The target is a Fur family transcriptional regulator from unclassified Flavobacteriales, possibly a single domain of it.

Target sequence: MLLLFVKILKLYKFATMLRLEIENIIKSHGLSVTKSRKKVLKYFLKLNKPLDLKTIRSLVNPIDRVTLFRILSCFEKKGIIHSIRLENGQHLYAICKETCRDGQHSHQHIHFTCESCDDVSCLSIDNFPNLSLTNYKFNNININVSGVCQACIF

Starting minibinder sequence: NIKLQILMIQFLIKLFQLHQVDQQADQIDEEENEEKSEEAFKRSQEIYKQMLKLHDQMEALIAEMKKNQ

A model of the two together, with the target as the first chain:
């Protein structure tokens, strides 16, 4: 009895904290909190993996296509999510794991696609290569790597 | 324990109130009324804070009950 009640309380506390996090993320990025924005962001946080447009559309039905595109574009502009473009032409969206340093945001991303299981992941920025060209200012650098993940190699 | 039962009832009342705010917020968002949408956001934030406070009180009481067992 008491143990079941404690577990139920933990579940409701987690759900409360998640909903609070969703609303705070939207507000902290300078956006009003709307039903549609909450619903879209909820699934990015719940699934915690890159999502394609088809999957997002099915999860947030009945939000119409135009509204969904506007939400995704707005989230990308504000730095809530970012785009991942795979070599097979597939376009994915993922939550940004940003490190803010005195008013700067990281625009450097490494994405790994496992050719065996098709999982896509965002890798740590700690090993991001230093790339530059004389007379060019890079605003964004994205590195896409394909191979076999640790779980698919013994 | 009567204190824990009272806290449980208070928590369930807040959970019911939160559910009502969620239903109202969904209707308000459909009507695209920004003023009512902001009001619903503020109400939900206050209810969340009250629920977290009640949760902390219940955890503290449960810990005390375990100490006395």
């Amino acid at each position: 009895m008491l143990l079941l009640f404690v577990k139920i309380l933990k579940l409701y506390k987690f759900a409360t904290m998640l909903r609070l996090e969703i609303e705070n993320i939207i507000k902290s990025h300078g956006l009003s909190v709307t039903k549609s924005r909450k619903k879209v962001l909820k699934y990015f946080l719940k699934l915690n993996k890159p999502l394609d447009l088809k999957t997002i559309r099915s999860l947030v039905n009945p939000i119409d296509r135009v509204t969904l595109f506007r939400i995704l574009s707005c989230f990308e502009k504000k730095g809530i999510i970012h785009s991942i473009r795979l070599e097979n032409g597939q376009h994915l969206y993922a939550i940004c794991k940003e490190t803010c340093r005195d008013g700067q945001h990281s625009h450097q991303h490494i994405h790994f696609t496992c050719e065996s299981c098709d999982d896509v992941s965002c890798l740590s920025i700690d090993n991001f290569p230093n790339l530059s060209l004389t007379n060019y200012k890079f605003n964004n650098i994205n590195i896409n790597v394909s191979g076999v993940c640790q779980a698919c190699i013994f | 324990n009567i204190k824990l039962q009272i806290l449980m009832i208070q928590f369930l009342i807040k959970l019911f109130q939160l559910h009502q705010v969620d239903q109202q917020a969904d209707q308000i968002d459909e009507e695209e009324n920004e003023e009512k949408s902001e009001e619903a956001f503020k109400r939900s934030q206050e209810i969340y804070k009250q629920m977290l406070k009640l949760h902390d009180q219940m955890e503290a009481l449960i810990a005390e009950m375990k100490k006395n067992q």

All structures and binding effects described here are computed, not measured.

## Design 1

Is binding preserved, improved, or reduced after replacing L to S at position 15, D to V at 22 and S to Y at 44?

Result: Reduced, by prediction, with no reliable pose. The first two replacements remove side chains in the binder's first helix that pack against target Y12 and form a salt bridge with R19. The third adds bulk near target R19 and E23. Any could be responsible, and the starting design stays.

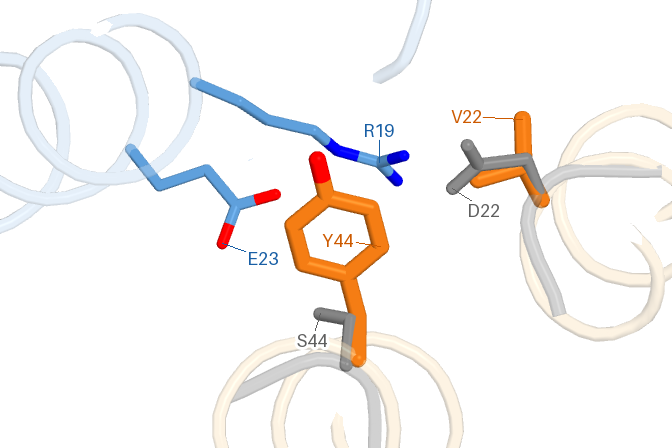
Binder S44Y and D22V laid onto the earlier pose near target R19 and E23, with old side chains gray, new ones orange and target residues blue. The close-ups each come from a single predicted structure, whose polar contacts are dashed; a bond that most other predictions lack is treated as absent in the text.

## Design 2

Do S to F at position 37, H to L at 55 and I to V at 62 help or hurt?

Result: They help greatly in the prediction. All lie in the second helix. Where serine only grazes target V33, F37 covers the loop S32, V33 and T34. Position 55 shifts from target L9 and K13 to Y12 and K13, and position 62 from L2 and V6 to F5. Better nonpolar packing is a plausible cause, though no replacement is isolated. This becomes the best design so far.

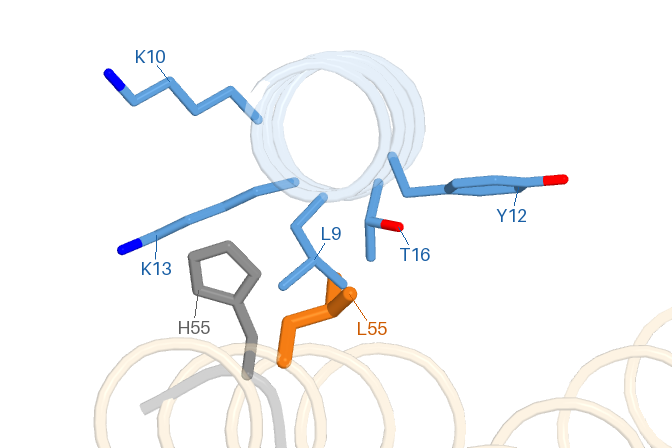
Binder H55L with target L9, K10, Y12, K13 and T16.

## Design 3

Does Y to W at position 48 make this a weaker binder?

Result: Yes, it is predicted to be far weaker, with no dependable pose. The tyrosine lies against target T16, R19, L20 and E23, hydrogen bonding to R19 and E23. Tryptophan's larger ring probably does not fit there, and it is dropped.

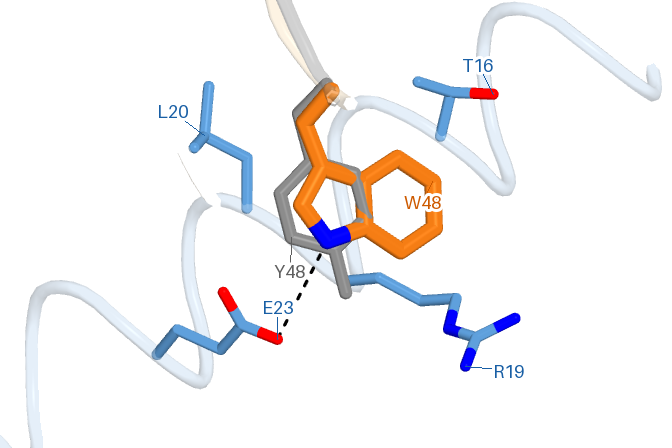
Binder Y48W with target T16, R19, L20 and E23.

## Design 4

Does D to E at position 56 weaken the interaction?

Result: No, the modelled interaction is essentially unaffected. Aspartate forms a salt bridge with target K13, which the longer glutamate hardly touches, suggesting that this particular pairing contributes little. D56 stays.

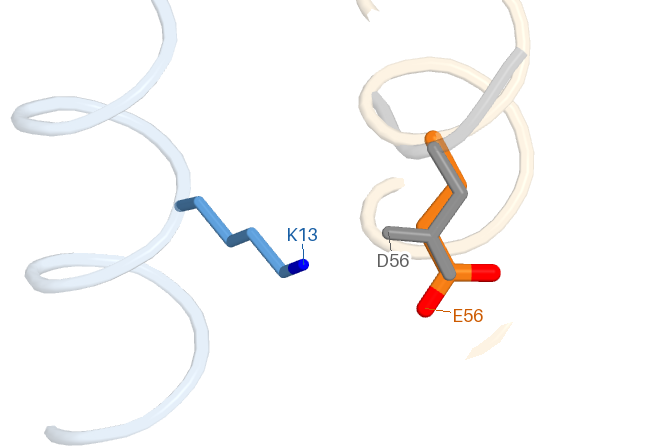
Binder D56E with target K13.

## Design 5

Are M to Q at position 8, D to N at 26 and E to D at 30 harmful or helpful to the complex?

Result: Neither; predicted binding is about level. Q8 still rests on target F5, and N26 on K35. The shorter D30, in the binder's loop, loses target T34, while binder E31 gains a salt bridge with target R37, perhaps compensating. None is kept.

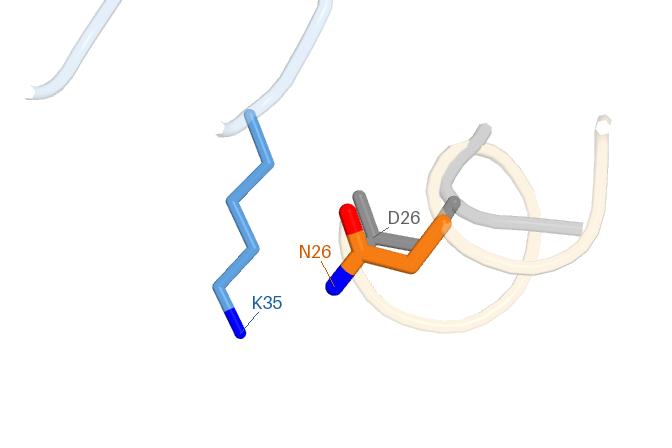
Binder D26N with target K35.

## Design 6

Is binding preserved, improved, or reduced by E to I at position 38, L to F at 52 and M to I at 58?

Result: Sharply reduced in the model, which finds no convincing pose. Isoleucine cannot keep binder E38's salt bridge to target K27. Phenylalanine may crowd target T16 and M17, and branched I58 may fit L9 less well than flexible methionine. All are discarded.

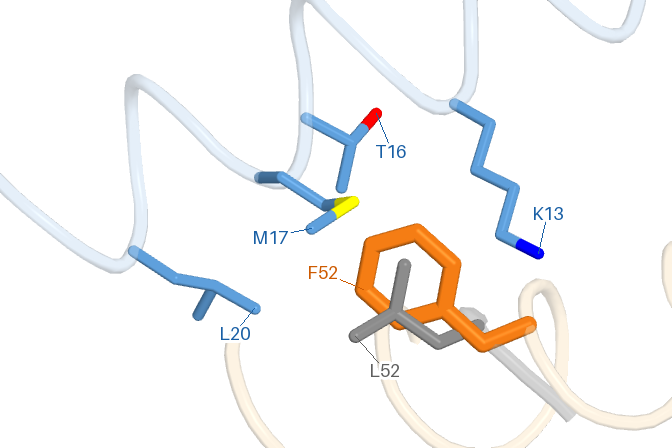
Binder L52F with target K13, T16, M17 and L20.

## Design 7

Do E to M at position 38, L to M at 55 and Q to R at 69 help or hurt?

Result: They hurt predicted binding badly, leaving no trustworthy pose, and are rejected. Binder L55 packs against target Y12 and K13, whereas terminal Q69 only brushes L2. Losing the salt bridge to target K27 is shared with design 6, which makes position 38 a suspect without settling the matter.

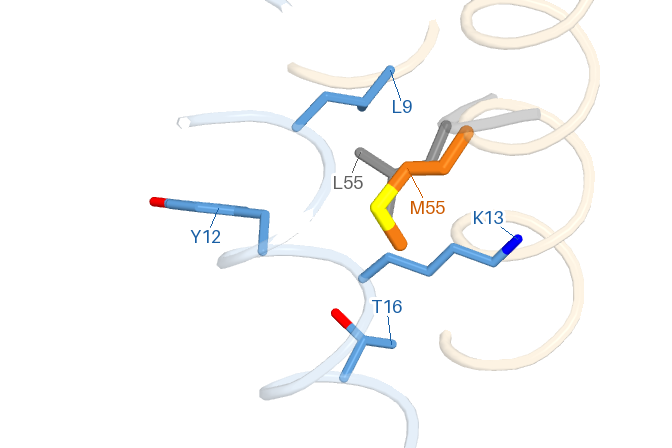
Binder L55M with target L9, Y12, K13 and T16.

## Design 8

Do D to Y at position 22, D to S at 26 and F to A at 37 make this a weaker binder?

Result: Yes, far weaker by prediction, with no settled pose. Binder D22 pairs with target R19 and K38, despite the like charge of E23 nearby, and D26 lies against K35. Both acids disappear from this basic patch, along with the ring covering target S32 to T34. The set is dropped.

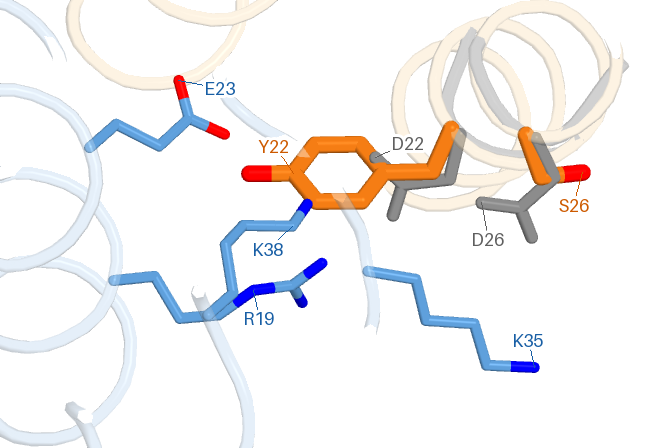
Binder D22Y and D26S laid onto the earlier pose near target R19, E23, K35 and K38.

## Design 9

Do F to L at position 37, Q to R at 45 and M to R at 51 weaken the interaction?

Result: Yes, the computed interaction weakens. R45 turns a hydrogen bond with target E23 into a salt bridge, but approaches positively charged K27. R51 hydrogen bonds to target T16 where methionine packs. L37 leaves the target's S32 to T34 stretch, and contacts around K35 rearrange. The new polar bonds apparently do not cover these costs, and nothing is kept.

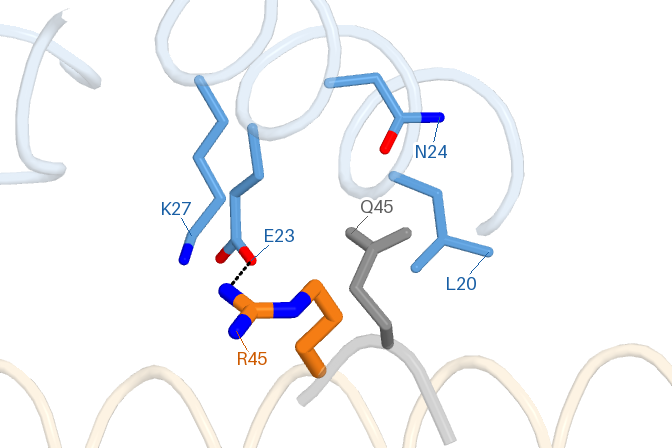
Binder Q45R with target L20, E23, N24 and K27.

## Design 10

Are F to H at position 16, E to K at 46 and K to Y at 49 harmful or helpful?

Result: Helpful, according to the prediction. Positions 16 and 46 have no lasting target contact before or after. Neither does K49, but Y49 lays its ring on hydrophobic target L20. That is the likeliest source of the gain, although it is not tested alone. All three enter the best design so far.

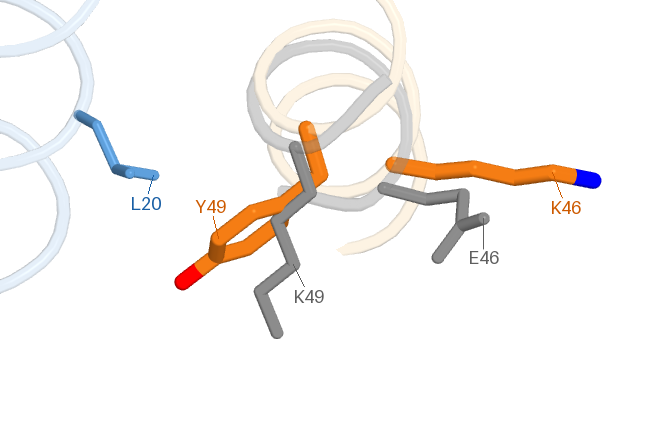
Binder K49Y and E46K with target L20.

## Design 11

Is binding preserved, improved, or reduced following Y to A at position 48?

Result: Improved, in the model. Alanine gives up contacts with target T16, R19 and E23, including a hydrogen bond, and keeps only L20. Meanwhile the first helix engages: binder L15 meets target Y12, L18 meets R19, and D22 forms a salt bridge with R19. Removing the ring may let that helix settle, consistent with the poor showing of tryptophan. This is now the best design so far.

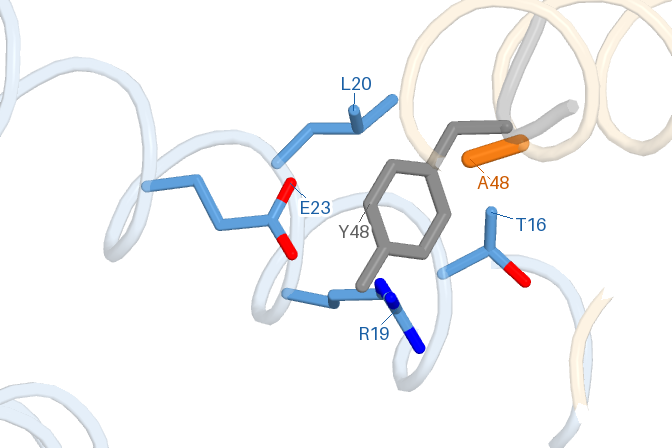
Binder Y48A with target T16, R19, L20 and E23.

## Design 12

Do Q to K at position 45, L to F at 55 and V to M at 62 help or hurt?

Result: They hurt, with a large predicted loss. F55 adds contact with target L9, and M62 with V6. However, K45 loses glutamine's hydrogen bonds to target E23 and N24, and binder K66 leaves target L2. Extra packing seemingly cannot offset this, and the replacements are rejected.

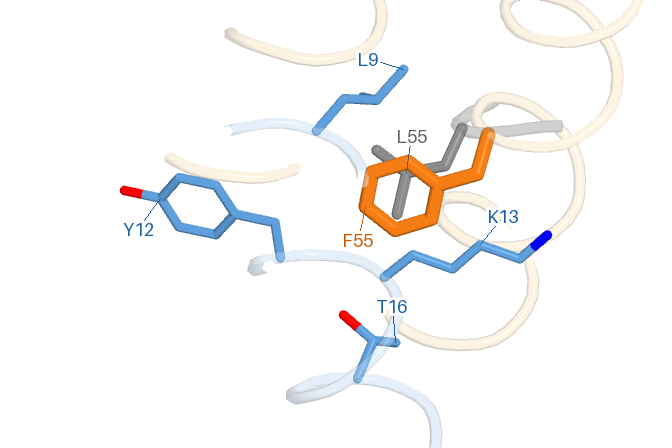
Binder L55F with target L9, Y12, K13 and T16.

## Design 13

Do F to Y at position 11, L to R at 18 and A to Y at 48 make this a weaker binder?

Result: Yes, much weaker in the prediction, with no credible pose. Position 11 stays aromatic beside target Y12, but R18 puts a positive charge where leucine packs on target R19. Restoring Y48 may add crowding, though earlier designs accommodate it, so repulsion is a reasonable suspect. None is adopted.

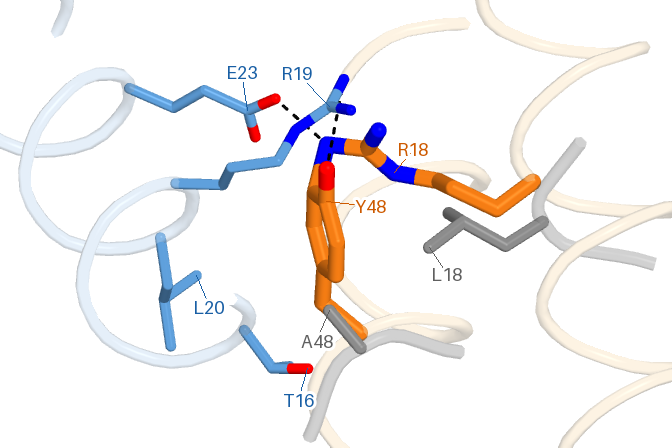
Binder A48Y and L18R with target T16, R19, L20 and E23.

## Design 14

Do L to W at position 15, E to T at 30 and M to L at 58 weaken the interaction?

Result: No, predicted binding hardly moves. L58 packs on target L9 as methionine does. W15 only skims target Y12, and T30 loses a hydrogen bond to S32, suggesting both contacts are secondary. The best design so far stands.

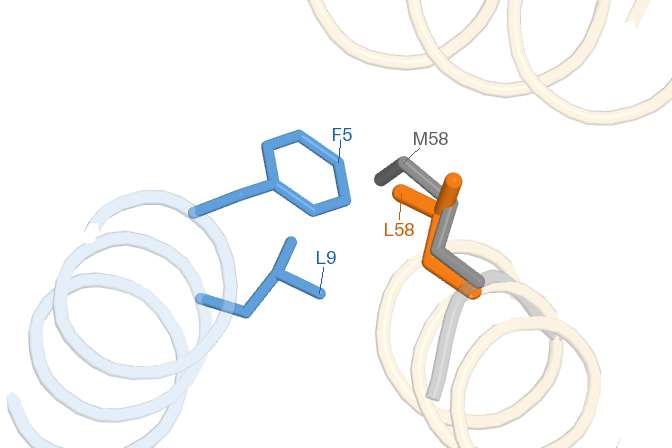
Binder M58L with target F5 and L9.

## Design 15

Is F to A at position 37 harmful or helpful to the complex?

Result: Neither; it is computed to be roughly neutral. Packing across target S32, V33 and T34 shrinks to a light touch on S32, but binder D29 now meets target T34 and hydrogen bonds to the backbone of K35. The binder's loop may compensate, which cautions against crediting F37 for design 2. F37 nevertheless stays.

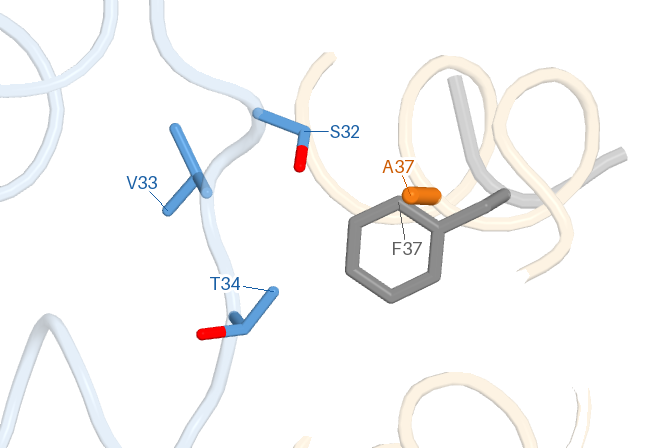
Binder F37A with target S32, V33 and T34.

## Design 16

Is binding preserved, improved, or reduced following D to Y at position 22?

Result: Greatly reduced by prediction, with no reliable pose. A bulky neutral ring displaces the acid paired with target R19. Valine here also accompanies a loss in design 1, so the charge probably matters, and this replacement could by itself explain design 8. D22 stays.

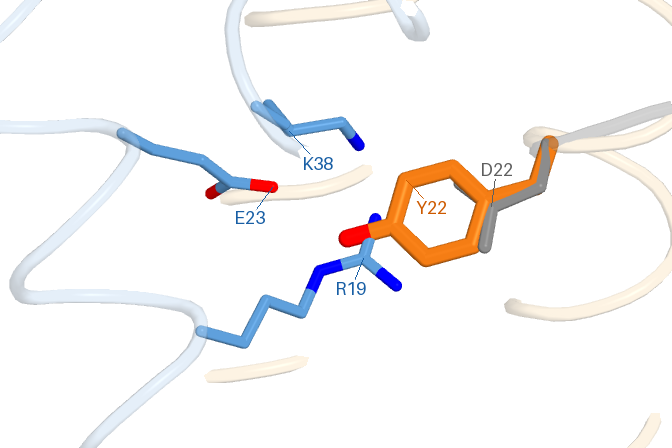
Binder D22Y laid onto the earlier pose near target R19, E23 and K38.

## Design 17

Does Q to N at position 45 help or hurt?

Result: It hurts, and the predicted loss is large. Glutamine packs on target L20 and hydrogen bonds to E23 and N24. Asparagine, one carbon shorter, makes neither bond, and binder V62 and K66 also lose target L2. Reach appears to matter as much as the amide itself, and Q45 is retained.

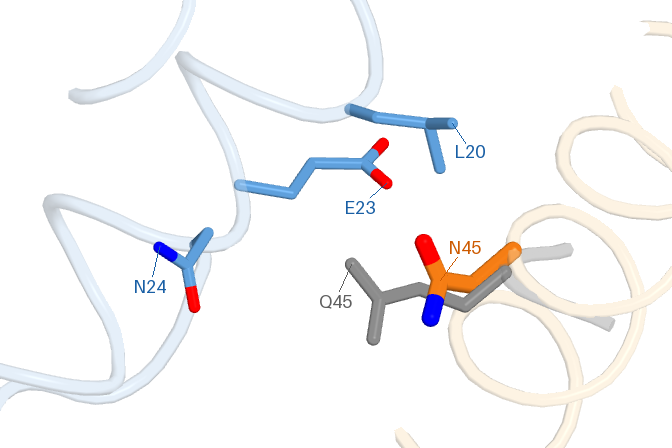
Binder Q45N with target L20, E23 and N24.

## Design 18

Do F to I at position 11, L to V at 52 and L to I at 55 make this a weaker binder?

Result: Yes, weaker in the model. I11 and I55 both trade target Y12 for L9, V52 trades L20 for K13, and binder L4 and V62 leave target F5. These side chains remain nonpolar, but branching close to the backbone may suit the surface less well. They are not kept.

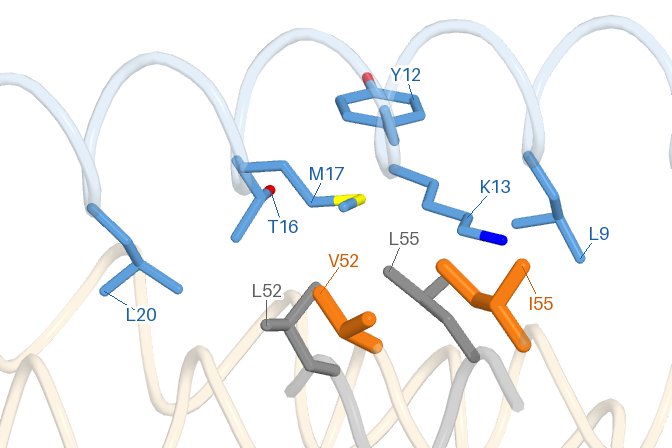
Binder L52V and L55I with target L9, Y12, K13, T16, M17 and L20.

## Design 19

Do F to Y at position 11, A to S at 48 and Y to K at 49 weaken the interaction?

Result: No, the predicted interaction is about the same. Y11 keeps target Y12, and small S48 keeps L20. K49 loses a hydrogen bond to target N24 and most contact with L20, while binder L15 leaves target Y12. The contacts do not explain why this costs so little, and Y49 looks dispensable here. None is carried forward.

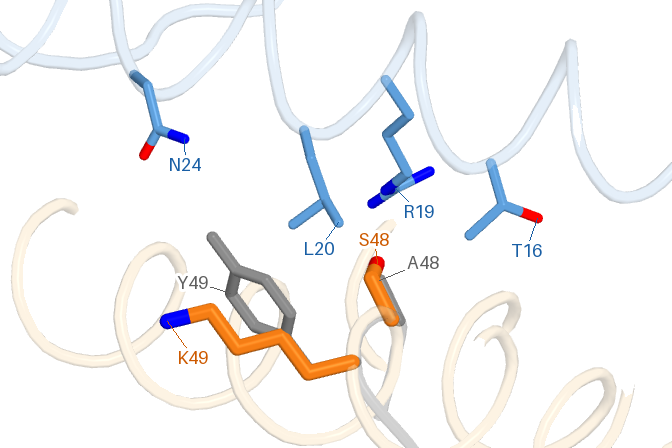
Binder A48S and Y49K with target T16, R19, L20 and N24.

## What the predictions favor

Design 11 is the best overall, with a confidently modelled interface and far better predicted binding than the start.

Final sequence: NIKLQILMIQFLIKLHQLHQVDQQADQIDEEENEEKFEEAFKRSQKIAYQMLKLLDQMEALVAEMKKNQ

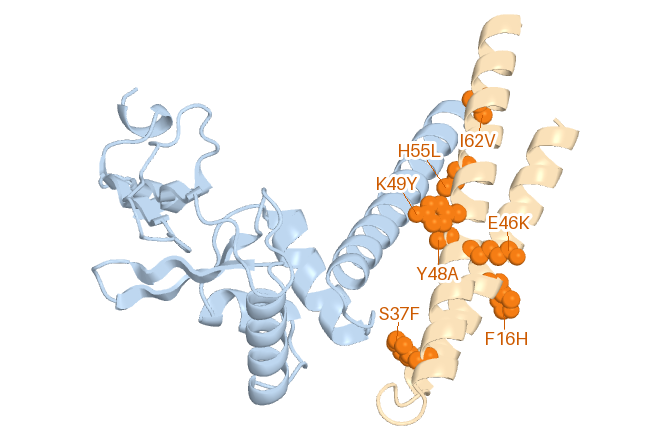
The final complex, with the target pale blue, the binder pale orange and side chains that differ from the start as orange spheres.

The predictions most clearly favor aspartate at binder position 22, facing target R19, and glutamine at 45, reaching E23 and N24. Between them, position 48 does best with a small side chain against target L20.

Grouped replacements give weaker support for leucines at binder 52 and 55 along target Y12 to L20, an aromatic at 11 beside Y12, a nonpolar residue at 18 against R19, valine at 62 near L2 and F5, and glutamate at 38 opposite K27. Binder positions 8, 26, 30, 37, 49 and 56 appear more forgiving.

The predictions argue against tyrosine at binder 22, a shortened amide at 45 and tryptophan at 48. Less firmly, they disfavor positive charges beside target R19 or K27, and extra bulk or branching near the backbone at binder 52 and 55.